# Shaping a nanobody interface on a Bacteroides MBL fold metallo-hydrolase

This site on a Bacteroides MBL fold metallo-hydrolase mixes exposed hydrophobic side chains with charged groups and open backbone. A binder has to cover the greasy surfaces while compensating any polar groups that lose their water.

Target sequence: MLVGLTLKGVLLTHVLFDHIYGLNELLEEYPLIDVHTNRYGMIALNDPMENISCYHETSFRIKDNSNVVCLNGGDSVGFKDVSFNIFKTPGHDPSCLCYEIDGMLFTGDSFIPGMKVFTKFQNSNKKQASASFDRLVKMSEKFKIYAGHFIDACKQL

Starting nanobody (VHH): QVQLQESGGGLVQPGGSLRLSCAASGSLSGFRHMGWYRQAPGKQRELVAAIRSGGSTKYADSVKGRFTISRDNAKNTVYLQMNSLKPEDTAVYYCTARLRLSFDLYWGQGTQVTVSS

Co-folded model of the target and the binder:
């Protein structure tokens, strides 16, 4: 049984309004953790138009960019004796990343078993989504898939 | 492996000053941030100050205006200048660091600061 949990950081699978609203409050509580995304995601965190929050009741903009770390495909983020491996999977949104650790693959909205990738957002790209989906289908043969439109796994830590 | 070595602790009278140093193995350019935590007997460990690779700083409210964190990249060293010390600043002070692209926080052994008449 775990006693006492400490948030170590945030890994964003993509930067769209429904996944980021609690981020500023989280950073107030944990001022030294990093929020990881790609270059597009870093821009979108500062732009309600790019993160789609401008069309909703409350626009989102990150308060402190110094917490944001930009990841590239092929990067890894260390955690004890293992690492999160980073895969760029654009299509649903240009910010889309997948994270692999210890045989578990967190795919966000880029791959949900049994569902088509949603590509109706203003920054979606159907061609890229299809290519990313095909890569993720192959990866699902060796990794256990954790799809998460509902919840980004690292935000709950 | 990151090694952190604190120095500069000691006994000081209220109103006095101390400067803590933390020498790091390896280049500071490899760190995302470095900082200082403290723990008084029977209390929880708390953040005192941190400095990020880009130079931005964060301070606990209880030390703002009295403590200053700084870094010297040539010496791979981070400093905590503590002025106007109070008895409630008495604690073990720990240097901390986190590498770029890592979730792991590294800790020094700690150095005792005692503020007493």
């Amino acid at each position: 049984m775990l006693v006492g949990l400490t948030l170590k950081g945030v890994l964003l699978t993509h930067v769209l309004f429904d996944h980021i609203y609690g981020l500023n409050e989280l950073l107030e509580e944990y001022p030294l953790i990093d929020v990881h995304t790609n270059r597009y995601g870093m821009i979108a965190l500062n732009d309600p138009m790019e993160n789609i929050s401008c069309y909703h009741e409350t626009s989102f903009r990150i308060k402190d960019n110094s917490n944001v770390v930009c990841l590239n495909g092929g990067d890894s983020v260390g955690f004890k004796d293992v690492s999160f491996n980073i895969f760029k999977t654009p299509g649903h949104d240009p910010s889309c990343l997948c994270y692999e650790i210890d045989g578990m693959l967190f795919t966000g909205d880029s791959f949900i078993p049994g569902m088509k990738v949603f590509t109706k957002f203003q920054n979606s790209n159907k061609k890229q989504a299809s290519a990313s989906f095909d890569r993720l289908v192959k990866m699902s043969e060796k990794f256990k898939i954790y799809a998460g439109h509902f919840i980004d796994a690292c935000k709950q830590l | 492996q990151v090694q952190l070595q604190e120095s500069g602790g000691g006994l000081v009278q209220p109103g006095g000053s101390l400067r803590l140093s933390c020498a790091a193995s390896g280049s500071l350019s490899g760190f995302r941030h470095m900082g200082w935590y403290r723990q008084a007997p029977g209390k929880q460990r708390e953040l005192v100050a941190a400095i990020r690779s880009g130079g931005s700083t964060k301070y606990a409210d209880s030390v703002k205006g009295r403590f200053t964190i700084s870094r010297d990249n040539a010496k791979n060293t981070v400093y905590l200048q503590m002025n106007s010390l109070k008895p409630e600043d008495t604690a073990v002070y720990y240097c901390t660091a986190r590498l770029r692209l890592s979730f792991d926080l590294y800790w020094g052994q700690g150095t005792q600061v005692t503020v007493s008449s």

All structures and binding effects described here were computed, and none was measured in a laboratory. Numbering is sequential along each chain and follows no antibody scheme. Residues belong to the nanobody unless labelled as the target's.

## CDR1 and its neighbours around target Asp34

The first step, p.Arg32Lys/p.Ser102Glu/p.Asp104Gln, weakened the modelled interaction. In CDR1, Lys32 kept the arginine's contacts, including a salt bridge to target Asp34, and in CDR3, position 102 stayed peripheral. Gln104, however, lost the aspartate's packing against target Phe79 and hydrogen bond to the target Lys80 backbone. That loss may have mattered, though no edit was tested alone. The starting design was kept.

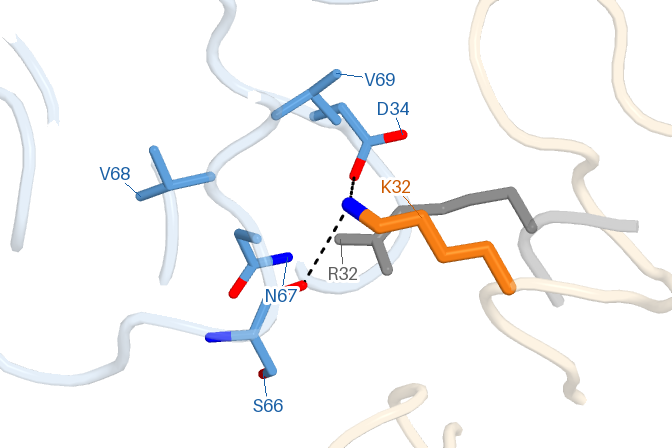
The edit p.Arg32Lys, with the old side chain gray, the new one orange, and target residues including Asp34, Ser66 and Val69 blue. The close-ups each come from a single predicted structure, whose polar contacts are dashed; the text counts only contacts that most of the models share.

The p.Arg32Tyr/p.His33Tyr variant was expected to be a much weaker binder and was dropped. Arg32 had paired with target Asp34, lain against target Val69 and hydrogen-bonded to the target Ser66 backbone, while His33 touched target Leu32. The variant could not be placed reliably, so its contacts were unknown, but neutral tyrosine cannot replace a salt bridge.

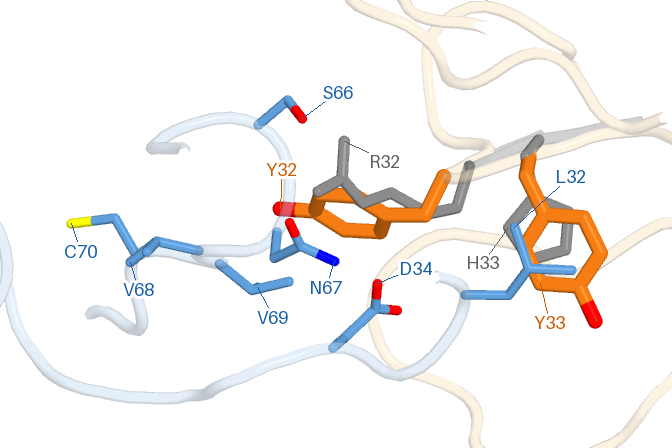
The p.Arg32Tyr/p.His33Tyr edits beside target Leu32, Asp34 and Val69.

For p.Arg32Lys/p.Arg98Phe, the predicted effect was strongly negative, and no dependable binding geometry emerged. Arg98 in CDR3 had bonded to the target Leu32 backbone and paired with target Asp34, neither of which a phenyl ring can do. Since Lys32 had preserved its contacts earlier, Phe98 was the likelier culprit. Neither edit was retained.

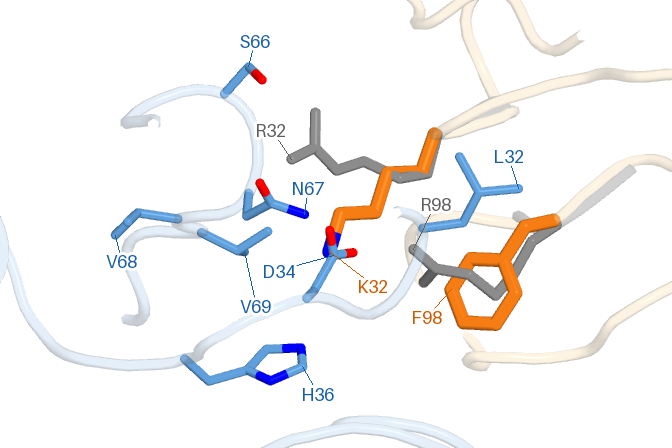
The p.Arg32Lys/p.Arg98Phe variant laid onto the earlier pose, near target Leu32, Asp34 and His36.

## The CDR3 hydrophobic contact and the CDR2 flank

The step p.Ser56Thr/p.Leu101Ile/p.Phe103Asp was expected to reduce affinity sharply and was discarded. Ser56 had only grazed the target, and Leu101 had bonded through its backbone. Phe103, by contrast, had nestled among target Lys8, Gly9, Leu11, His36, Val77, Phe79 and Phe84. No credible complex was obtained, plausibly because a carboxylate is costly to bury in such a nonpolar spot.

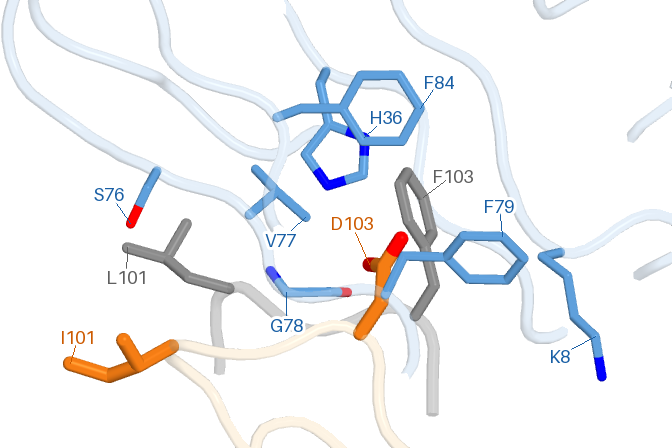
The p.Leu101Ile/p.Phe103Asp edits laid onto the earlier pose, with target Val77, Gly78, Phe79 and Phe84.

The pair p.His33Tyr/p.Lys58Arg was predicted to be harmless but no improvement, so the starting design stayed. Tyr33 still touched target Leu32. In CDR2, Arg58 reproduced the lysine's contact with target Pro31 and salt bridge to target Asp64. Tolerance of Tyr33 here pointed to Tyr32 as the problem in the second step.

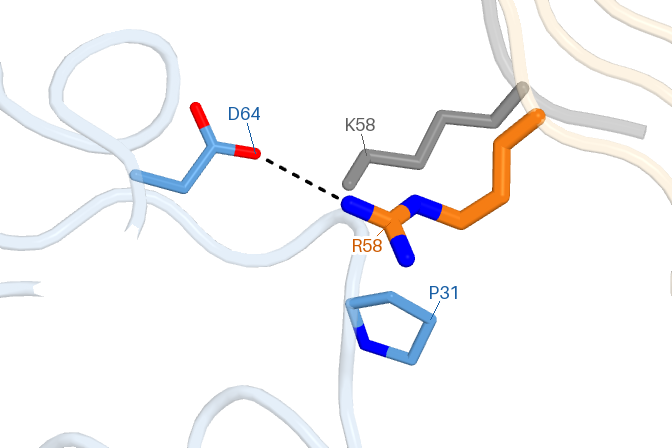
The p.Lys58Arg edit beside target Pro31 and Asp64.

With p.Arg52Lys/p.Phe103Leu, the modelled interaction got stronger, and this became the best design so far. In CDR2, Lys52 traded the arginine's hydrogen bonds to target Pro31 and Ser66 for a salt bridge to target Asp64 and a hydrogen bond to target Asn67. Leu103 reached less of the surface than phenylalanine but still met target Lys8, Val77, Phe79 and Phe84, keeping its backbone bond to target Gly78. Elsewhere, Lys58 paired with target Glu28, and target Asp34 gained a hydrogen bond from His33 while losing its salt bridge to Arg98. Better charge pairing by CDR2 may explain the gain, although either edit could have contributed.

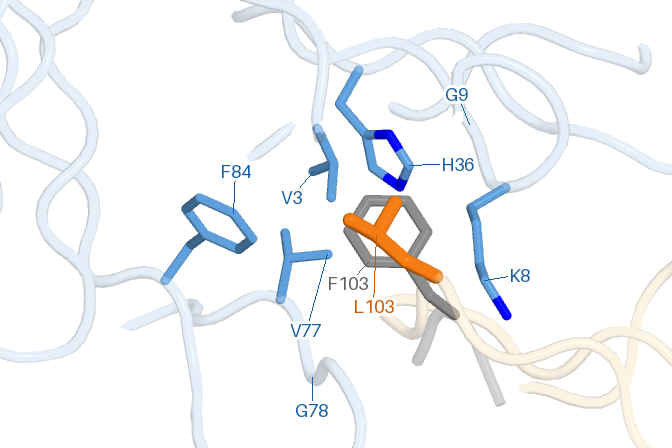
The p.Phe103Leu edit among target Lys8, His36, Val77 and Phe84.

## The surfaces around target Leu32 and Gly78

Predicted affinity was essentially unchanged by p.His33Leu/p.Thr96Ser/p.Ser102Arg, which was not carried forward. Leu33 stayed against target Leu32 but could not hydrogen-bond to target Asp34, and Ser96 lost a marginal contact. Arg102 newly touched target Gly78 and bonded to the target Lys80 backbone. Gains and losses may have cancelled.

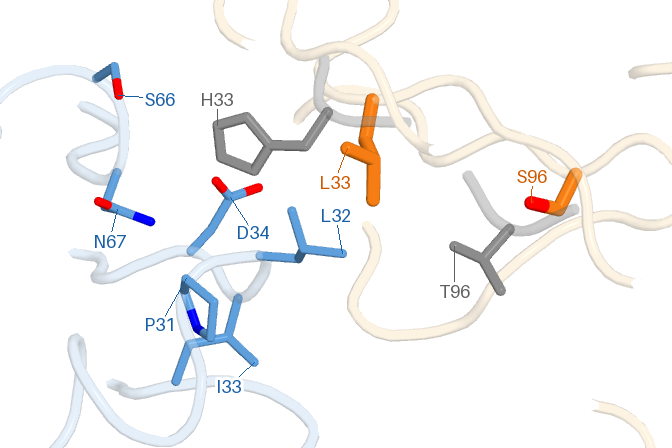
The p.His33Leu/p.Thr96Ser edits near target Pro31, Leu32 and Asp34.

The step p.Ala50Val/p.Leu103Asp was predicted to be very harmful and was rejected, with no trustworthy pose. Ala50 had sat against target Leu32, where valine might crowd. Aspartate at 103 again put charge in place of a hydrophobic contact, making it the common suspect here and in the fourth step.

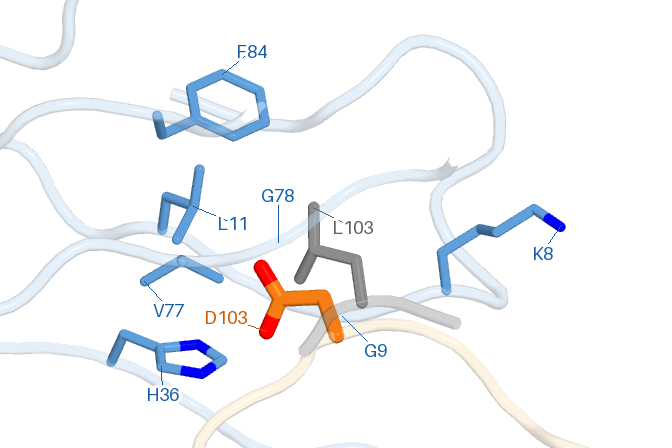
The p.Leu103Asp edit laid onto the earlier pose, among target Leu11, His36, Val77 and Phe84.

The p.Ser102Tyr/p.Leu103Val variant was expected to be a weaker binder and was set aside. Tyr102 added packing against target Gly78 and Phe79 and a bond to the target Lys80 backbone. Val103 kept its backbone bond and its contact with target Phe79, but no longer reached target Lys8, Val77 or Phe84. Side-chain length therefore seemed to matter at 103 as well as hydrophobicity.

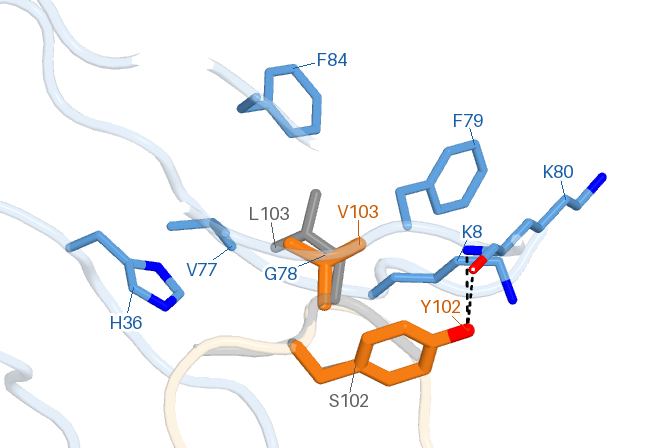
The p.Ser102Tyr/p.Leu103Val edits along target Val77, Gly78, Phe79 and Lys80.

After p.Arg32Glu/p.Leu103His, the modelled interaction was far weaker, and both edits were dropped. The new contacts could not be established. Glutamate would face the like charge of target Asp34, where arginine had formed a salt bridge, and histidine would bring polar atoms into leucine's greasy niche. Either could have been responsible.

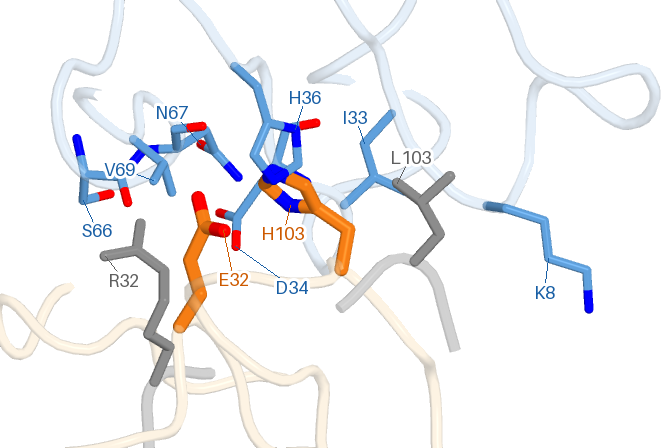
The p.Arg32Glu/p.Leu103His variant laid onto the earlier pose, near target Lys8, Asp34 and His36.

The predicted effect of p.Arg32Gln/p.Ser102Leu/p.Leu103Pro was strongly negative, so the best design so far stood. No reliable complex was available to inspect. Glutamine lacks the charge that paired with target Asp34, while proline has no backbone NH and could disrupt the pairing with target Gly78. The serine replaced at 102 had made little contact.

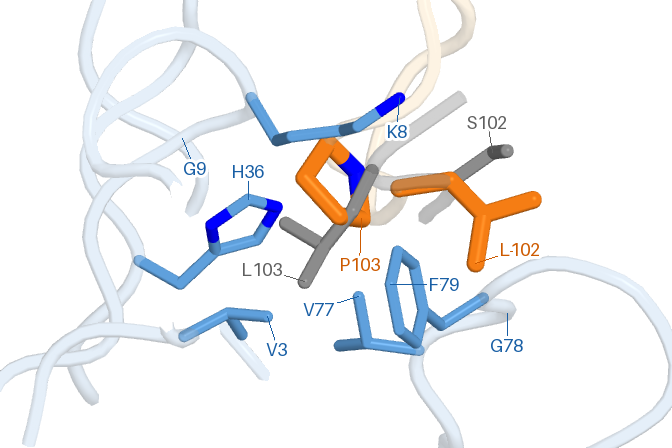
The p.Ser102Leu/p.Leu103Pro edits laid onto the earlier pose, beside target Val77, Gly78 and Phe79.

## The interface rim and the flanks of CDR3

The step p.Met34Phe/p.Leu99Arg/p.Ser102Asp was expected to enhance affinity, and all three edits joined the best design so far. Like their predecessors, Phe34 only brushed target Leu32 and Asp102 only brushed target Val77 and Gly78. Arg99 came just within reach of target Asp34, whereas leucine had made no lasting contact. These contacts did not explain the gain.

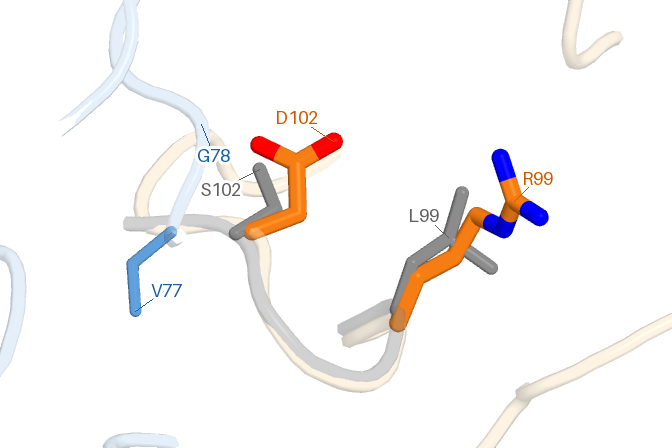
The p.Leu99Arg/p.Ser102Asp edits with target Val77 and Gly78.

The combination p.Gly35Ile/p.Arg98Leu/p.Leu105Val was predicted to be harmful and was not kept. Ile35 gained packing against target Leu32, while the shorter Val105 lost it. Arg98 had been donating hydrogen bonds to the backbone of target Lys8 and Leu32, whereas Leu98 hardly reached the target. The new packing apparently did not cover these losses.

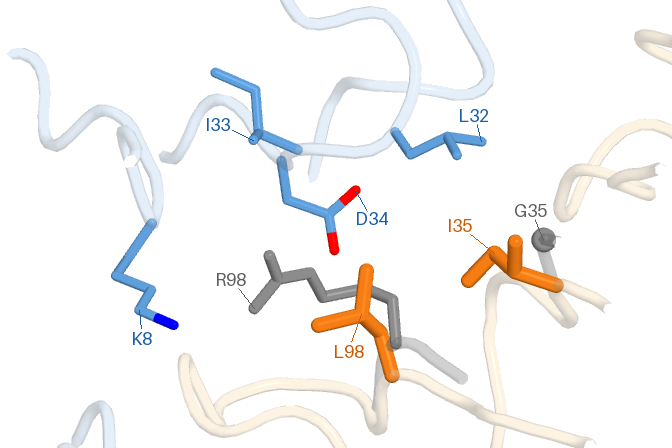
The p.Gly35Ile/p.Arg98Leu edits near target Lys8, Leu32 and Asp34.

With p.Arg98Tyr/p.Asp104Glu/p.Leu105Val, the nanobody was expected to be a weaker binder, and the edits were discarded. Tyr98 leaned on target Leu32 without the arginine's hydrogen bonds. Glu104 kept the bond to the target Lys80 backbone but shifted its packing from target Phe79 to target Lys80. Val105 again fell out of contact.

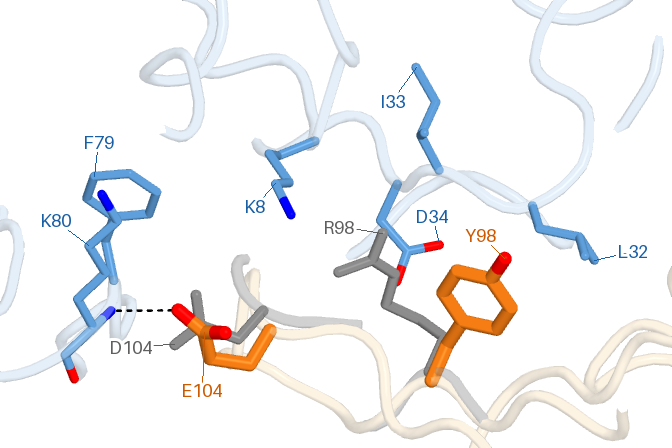
The p.Arg98Tyr/p.Asp104Glu edits with target Lys8, Leu32, Phe79 and Lys80.

The predicted effect of p.Phe34Asn/p.Leu105Val was about neutral, leaving the best design so far in place. Position 34 remained marginal. Val105 gave up target Leu32, while Arg98 added packing against target Leu32 and Ile33. Tolerance of Val105 suggested that losing Arg98, the other change shared by the previous two steps, had been the greater liability.

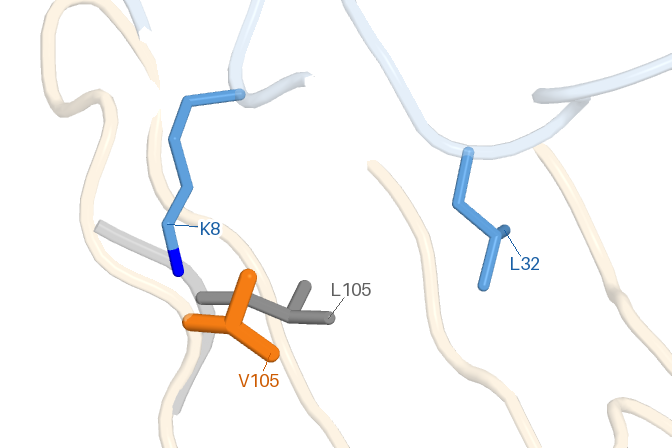
The p.Leu105Val edit near target Lys8 and Leu32.

## The whole interface

The best design overall carried p.Met34Phe/p.Arg52Lys/p.Leu99Arg/p.Ser102Asp/p.Phe103Leu. It was expected to be a much stronger binder than the starting nanobody, with moderate confidence in its modelled interface.

Final sequence: QVQLQESGGGLVQPGGSLRLSCAASGSLSGFRHFGWYRQAPGKQRELVAAIKSGGSTKYADSVKGRFTISRDNAKNTVYLQMNSLKPEDTAVYYCTARRRLDLDLYWGQGTQVTVSS

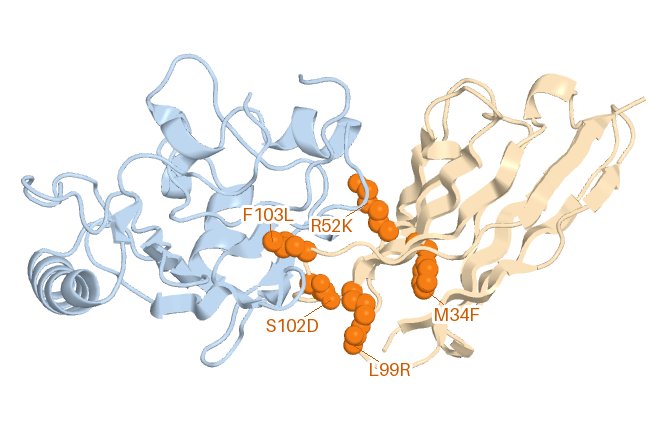
The final complex, with the target pale blue, the nanobody pale orange and side chains that differ from the start as orange spheres.

The predictions favored a hydrophobic side chain at 103 long enough to reach target Val77, Phe79 and Phe84, as leucine was, with the backbones of 101 and 103 bonded to target Gly78. Across the rest of the site they favored basic residues: Arg32 at target Asp34, Lys52 at target Asp64, lysine or arginine at 58, and Arg98 bonding to the backbone of target Lys8 and Leu32. Asp104 appeared worth keeping beside target Phe79 and Lys80, while positions 33, 34, 102 and 105 allowed some variation.

Because edits always came in groups, the changes to avoid were inferred. The predictions disfavored designs with a polar, charged, short or proline residue at 103, no positive charge at 32, or a hydrophobic or aromatic replacement for Arg98.